Refining a minibinder against a Streptomyces NTF2 family protein

The target was a nuclear transport factor 2 (NTF2) family protein from Streptomyces, or possibly one domain of it.

Target sequence: MVSTPQQTWQVGAEPDDELVKARIACLDVIATFFRLIDTSQAAKALELFTDDAELIVGGMVASGDHLRRTLLDKESDGIKRVYLPGESSFWLVTPNVALADTPLQVFRFHPGQGTDTSAFTITHIRDRFVRNEQRVWRVSRRVVTVLADGV

The site lay mainly on the target's strands, taking in the stretch from S89 to T94, nonpolar V97, L99 and V143, and positively charged R126, R128 and R141. Target W9, D16 and R23 lay nearby. The binder had 82 residues, arranged in three helices with a long loop after the first.

Starting binder: EEDFTPEEMLDILVDFLLENPPPEGRNRILSPQKMIDHMAKLADSNPKGKSKRRRRSKKKYKRMIAALRENYPELAEFIDSM

Computed backbone of the complex, before any changes:
């Protein structure tokens, strides 16, 4: 066992089992969230957040009913969205707390205009995850930072 | 003079890291010492000509870092108990 702080960032080094399990579960939450959003299942995607979770976009904080409405309103505004998350960076802070940073492209399509008129947004999504007593990971805080916004 | 519980100390570190992720690589376990060192490094990077609000925030961070370092054994034990 390497007892020194041999930096776990060495490429090719096998990670600890605890890191692997947490990473797989949390990244599955991220992927599942966007899959559910893409298929108009925002109500089910909300179950991937803790009850007290906060969504933060541009300094605006949404939680509870506000968070619920923020997710659901996008299903009825007539805009089709495709979410393309990139590879997440992941950090396990404690056995029950983790962080991820995920780059994300969002493409927006208006009905009847085809693919030539898509608009896009490039963001970073930073997630805080907590694991409950049943060893289920959920998002407790999500900070969205817009890096670029197309028409 | 504010005594932080270990839980409060962890919350402070986690919230800071969420907004300021470490630059080194990915897919790693963060030790409490590394979290504190990262916070300290950013607090020492000077804001040039910034408002009094920024400078007051830097003072608050420095007091928090001192408290975190002073209470490190309690924080480390709390994390180990999780």
């Amino acid at each position: 066992m390497v007892s020194t702080p041999q930096q776990t960032w060495q490429v090719g080094a096998e990670p600890d089992d605890e890191l692997v399990k947490a990473r797989i579960a949390c990244l599955d939450v991220i992927a599942t969230f966007f899959r559910l959003i893409d298929t108009s299942q925002a109500a089910k995607a909300l179950e991937l957040f803790t009850d007290d979770a906060e969504l933060i976009v541009g300094g605006m904080v949404a939680s509870g009913d506000h968070l619920r409405r923020t997710l659901l309103d996008k299903e009825s505004d007539g805009i089709k969205r495709v979410y393309l998350p990139g590879e997440s960076s992941f950090w396990l802070v404690t056995p029950n707390v983790a962080l991820a940073d995920t780059p994300l492209q969002v493409f927006r399509f208006h009905p009847g205009q085809g693919t030539d008129t898509s608009a896009f947004t490039i963001t970073h999504i930073r997630d805080r995850f907590v694991r409950n007593e049943q060893r289920v990971w959920r998002v407790s805080r999500r900070v969205v930072t817009v890096l670029a916004d197309g028409v | 003079e504010e005594d932080f519980t270990p839980e409060e100390m962890l919350d402070i570190l986690v919230d800071f890291l969420l907004e300021n992720p470490p630059p080194e690589g990915r897919n790693r376990i963060l030790s409490p010492q590394k979290m504190i060192d990262h916070m300290a490094k950013l607090a020492d990077s000077n804001p040039k000509g910034k408002s009094k609000r920024r400078r007051r925030s830097k003072k608050k961070y420095k007091r928090m870092i001192a408290a975190l370092r002073e209470n490190y054994p309690e924080l480390a034990e709390f994390i180990d108990s999780m």

All structures and binding effects described here were predicted, and none was measured.

The first design combined P22A and R28K in the binder's long loop, and predicted binding was unchanged. Alanine still lay against target W91, although binder P21 lost that contact. K28 kept a backbone hydrogen bond with target L92 but gave up arginine's bond with F90 and its packing on W9 and W91. A new salt bridge from binder D11 to target R128 may have compensated. Neither replacement was kept.

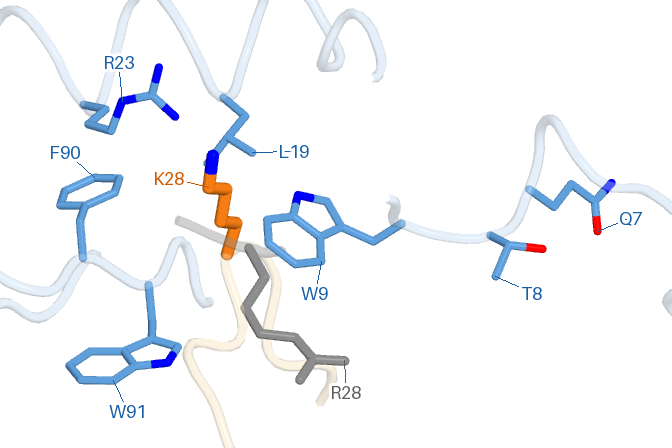
R28K near target W9, F90 and W91, with the old side chain gray, the new one orange and target residues blue. Each close-up shows one of several predicted models, with close polar atoms joined by dashes; the description keeps to bonds found in a majority of the models.

S31T in the long loop and M82Q at the binder's C-terminus together scored above the starting design. Position 31 had no steady target contact in either form. Methionine had rested on target T94, whereas glutamine only grazed P95 and N96. A polar side chain may suit this edge of the site, but the contacts did not explain the gain. This design became the running best.

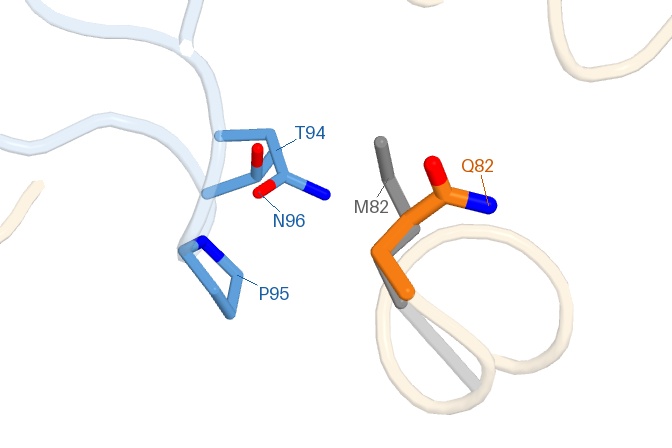
M82Q beside target T94, P95 and N96.

I79V, in the binder's third helix, was predicted to be advantageous. Isoleucine had packed against target T94, while valine, one carbon smaller, brushed V93 and T94. The smaller side chain may have let the helix settle more comfortably. V79 was carried forward.

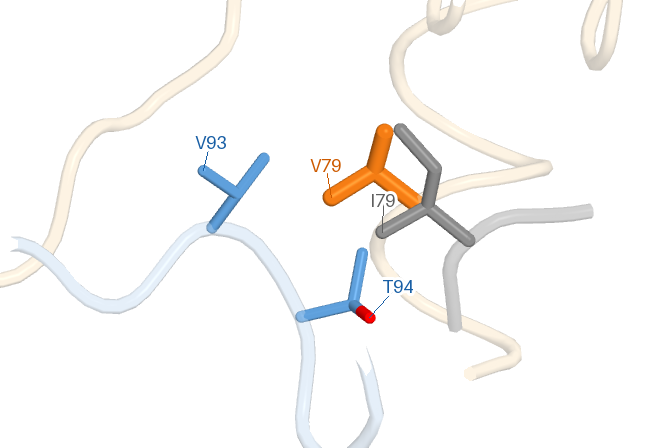
I79V with target V93 and T94.

With L10I in the first helix and M35E in the second, predicted binding was sharply reduced. The binder could no longer be placed confidently on the target. L10 had lightly touched target V93 and T94, and M35 had packed on V93. A charge against valine would plausibly be costly, though isoleucine could also have disturbed its helix. Both were discarded.

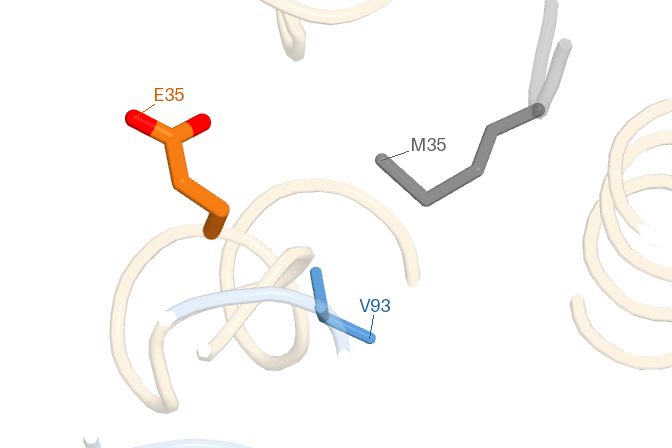
M35E near target V93, with the variant laid onto the earlier design's pose.

The next design paired R28Q in the long loop with P73D in the third helix, and it was predicted to improve binding. Arginine had packed on target W9 and hydrogen-bonded to its backbone. Glutamine lay against W91 instead and preserved the backbone bonds with target F90 and L92, while binder I29 gained contact with target D16. Position 73 stayed off the interface, but removing a helical proline could also have mattered. Both entered the running best.

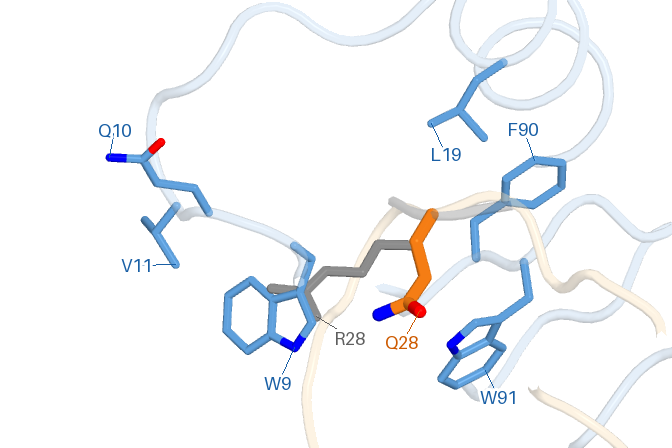
R28Q among target W9, F90 and W91.

R26P, in the long loop, was predicted to be tolerated. Arginine's salt bridge with target E87 and its hydrogen bonds to S88 and F90 disappeared. Proline packed against target W9, S89 and W91, and its backbone bonded to W9. The backbone pairing with F90 shifted from binder residues 26 and 28 to N27. The exchange appeared to be even, and the running best stayed as it was.

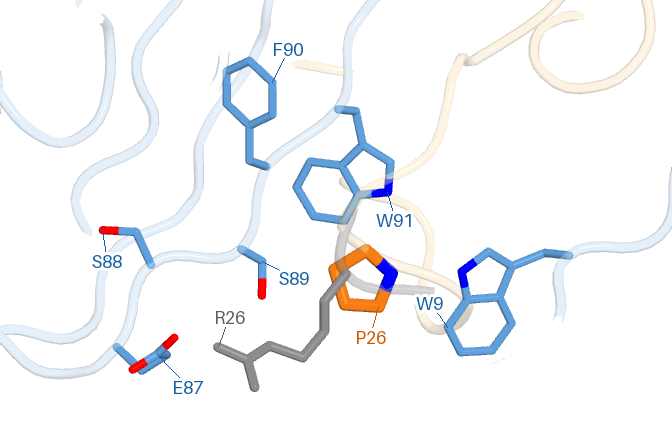
R26P near target W9, E87, S89 and W91.

Predicted binding improved with P23T, also in the long loop. Neither residue had a steady target contact, but binder N27 gained a hydrogen bond to the backbone of target F90. Releasing proline's constraint may have helped the loop meet the strand. T23 was retained.

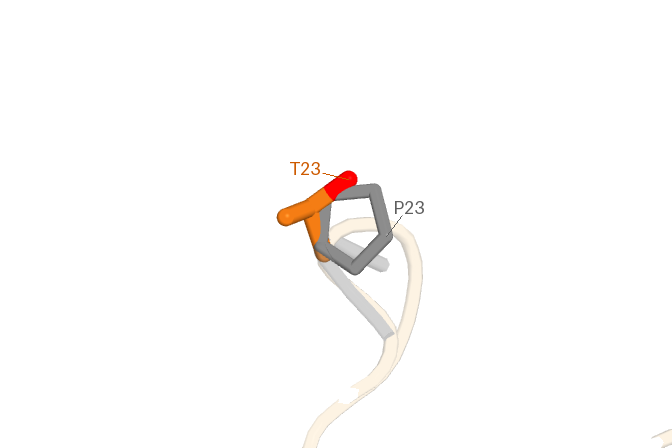
P23T, with no target residue close enough to be drawn.

L10Y in the first helix, together with L30K in the long loop, scored far below the running best. No reliable bound arrangement emerged. L30 had covered target W91 and paired its backbone with L92, so a charged residue may have unsettled that segment. Tyrosine may also have been too bulky near target V93 and T94, which L10 had only skimmed. The pair was dropped.

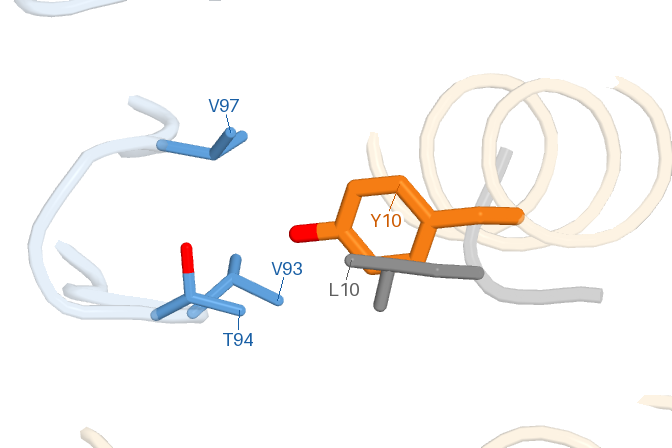
L10Y near target V93, T94 and V97.

P22L, G25W and R26N in the long loop, with D37L in the second helix, were predicted to be very damaging. L22 still met target W91, and W25 packed on W9 and made a backbone bond to W91, where glycine had hardly touched either. N26 bonded to target F90 but lost the salt bridge with E87. Binder P21 lost target W91, and binder N27 lost its contact with R23 and its bond to F90. Position 37 remained off the interface. The larger side chains may have distorted the loop, and none of the replacements was kept.

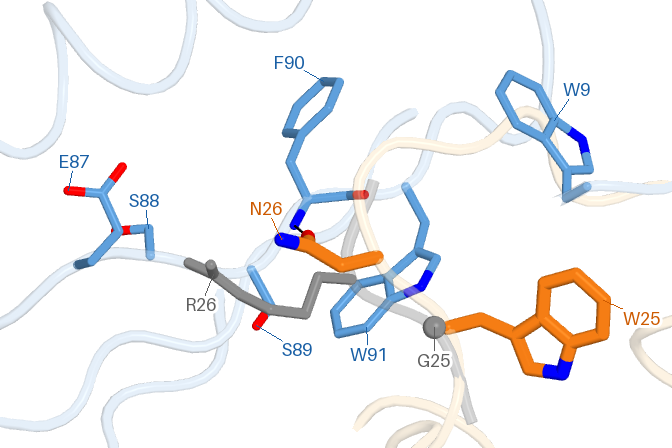
R26N and G25W near target W9, E87, F90 and W91.

On its own, the loop replacement P22K was predicted to impair binding. Proline had sat against target W91, which lysine scarcely reached, and binder P21 lost that ring too. Since the tolerated alanine design had also lost the P21 contact, weaker packing by residue 22 itself was the likelier cause. P22 stayed.

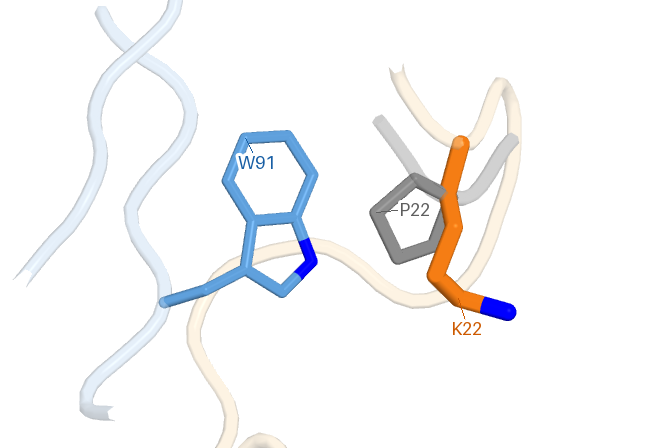
P22K beside target W91.

Another design combined L18F and E19L in the first helix with I29L in the long loop and K34E in the second helix. Predicted binding fell steeply. F18 touched the same target residues as leucine, including L99, V143 and the surrounding arginines, but may have crowded them. L19 traded packing on target V143 for a backbone bond to R126. L29 sat more loosely against target D16 and L92, and E34 lost lysine's hydrogen bond to target T8. No single cause could be isolated, and all were set aside.

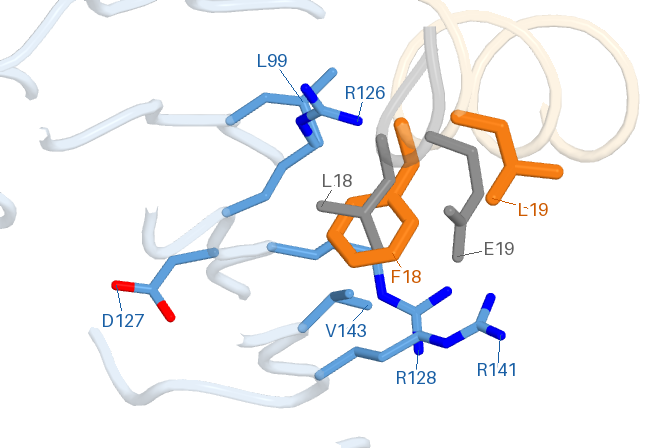
L18F and E19L near target L99, R126, R128 and V143.

The loop replacements E24D and N46D left predicted binding unchanged. D24 just reached target W9, where glutamate had made no steady contact, and position 46 stayed clear of the target. New packing by binder P21 on target D101 and binder L30 on target V93 brought no evident benefit. The running best was unaltered.

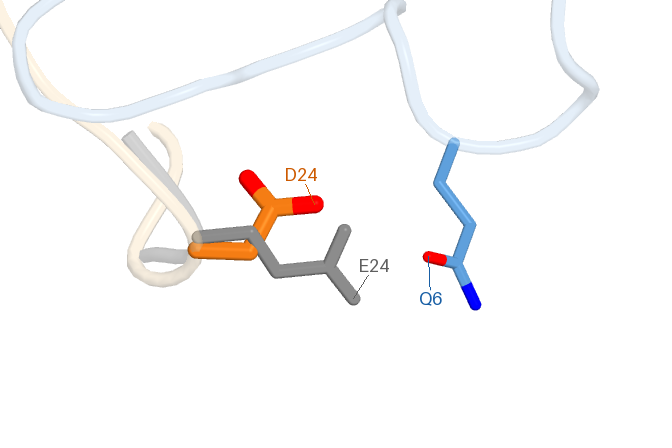
E24D near target Q6.

E24S in the long loop with D37P in the second helix scored well below the running best, a large drop. Serine only brushed target W9, position 37 again made no steady contact, and binder R26 lost a hydrogen bond to target S89. Such small changes hardly explained the result. Proline lacks the backbone hydrogen that a helix needs, so it may have disrupted the fold. Neither was kept.

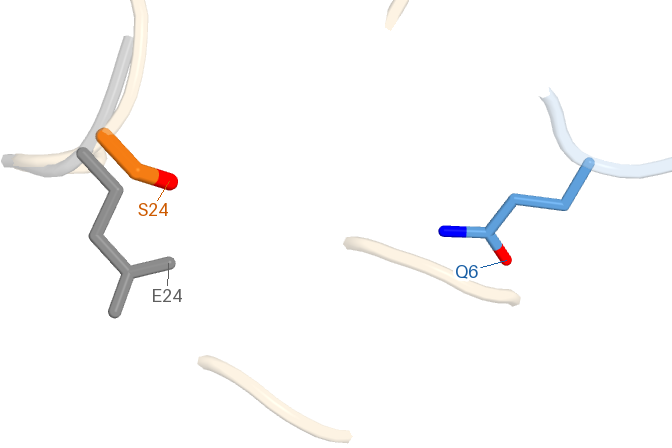
E24S near target Q6.

E24D, G25K and R26P in the long loop, joined by S57L in the third helix, were predicted to be advantageous. D24 grazed target W9. K25 packed on W9, as lysine's long carbon chain can against an aromatic ring, and its backbone bonded to target W91. P26 again exchanged the E87 salt bridge for packing on target W9, S89 and W91 and a backbone bond to W9. L57 made no steady contact. Earlier designs with E24D or R26P had been neutral, which suggested a role for K25, L57 or the combination. This became the running best.

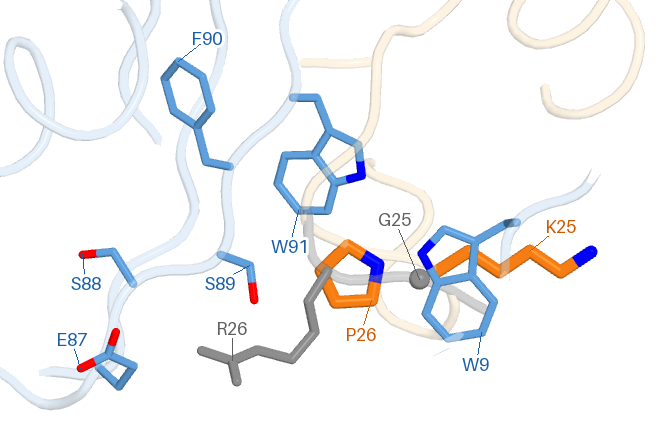
R26P and G25K near target W9, S89 and W91.

Predicted binding was reduced by P6L and V14I in the first helix. Position 6 stayed away from the target, while I14 added target V93 to valine's contacts with V97 and R128. However, binder K25 lost its bond to target W91, and P26 lost its hold on W9, which binder D24 took up. Extra bulk under the helix may have displaced the loop. The replacements were dropped.

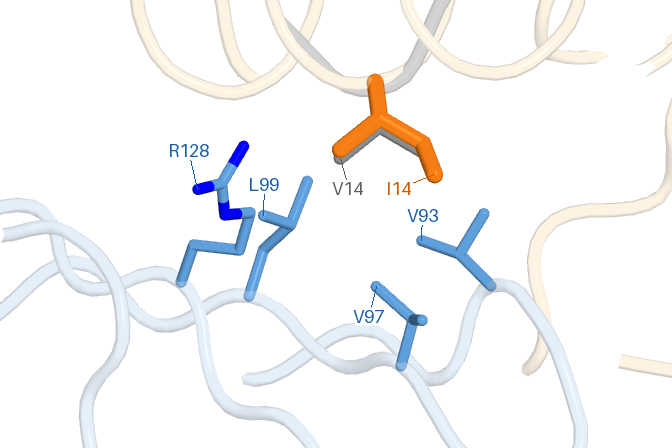
V14I among target V93, V97, L99 and R128.

D15N in the first helix and D80A in the third were predicted to be tolerated. Aspartate's salt bridges with target R128 and R141 gave way to a hydrogen bond with R128. Binder D11 formed a salt bridge with R128, perhaps covering the loss, and position 80 had no steady contact. Neither was carried forward.

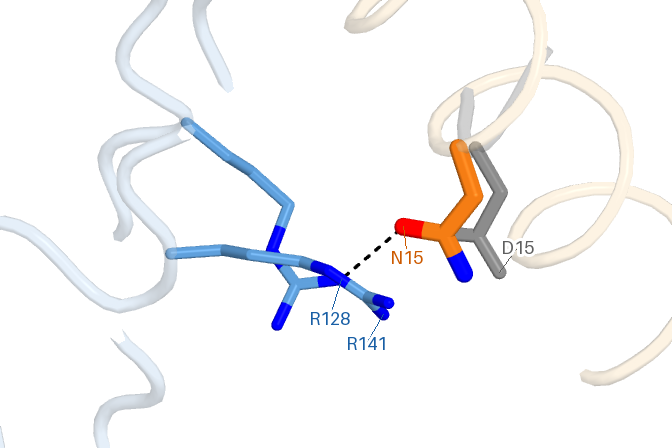
D15N facing target R128 and R141.

K25D in the long loop and Q82Y at the C-terminus were predicted to impair binding severely. D25 kept the backbone bond to target W91 but no longer packed on W9, and binder Q28 lost W9 as well. Tyrosine kept glutamine's contact with target T94 and added V97 and a backbone bond to N96. Uncovering W9 may have outweighed those gains, though tyrosine could not be ruled out. Both were discarded.

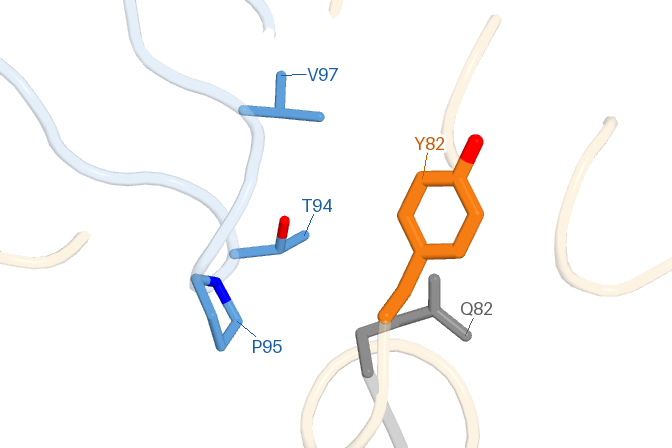
Q82Y beside target T94, P95 and V97.

The best design overall carried P23T, E24D, G25K, R26P, R28Q, S31T, S57L, P73D, I79V and M82Q. It scored far above the starting design, with a confidently predicted interface.

Final binder: EEDFTPEEMLDILVDFLLENPPTDKPNQILTPQKMIDHMAKLADSNPKGKSKRRRRLKKKYKRMIAALRENYDELAEFVDSQ

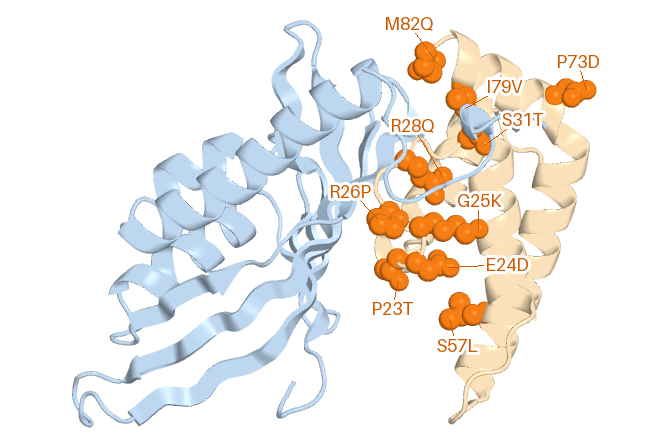
The final complex, with the target pale blue, the binder pale orange and side chains that differ from the start as orange spheres.

Against this target, the predictions favored a binder helix with modest nonpolar side chains, V14 on target V97 and L18 on target L99 and V143. An acidic residue faced target R128, normally binder D15, though D11 appeared able to stand in. In the loop, they favored binder P21, P22, K25, P26 and L30 covering the target's W91 and W9, while binder residues 27, 28 and 30 paired their backbones with target F90 and L92. Binder M35 supplied a nonpolar contact with target V93, and small V79 and polar Q82 suited the edge near target T94.

The predictions argued against lysine at binder position 22. Less certainly, because these replacements came in groups, they disfavored charges at 30 and 35, aspartate at 25, proline at 37, and larger side chains at 10, 14, 18 and 82. Added contacts alone did not ensure better predicted binding, particularly when the loop lost contact with the target's tryptophans.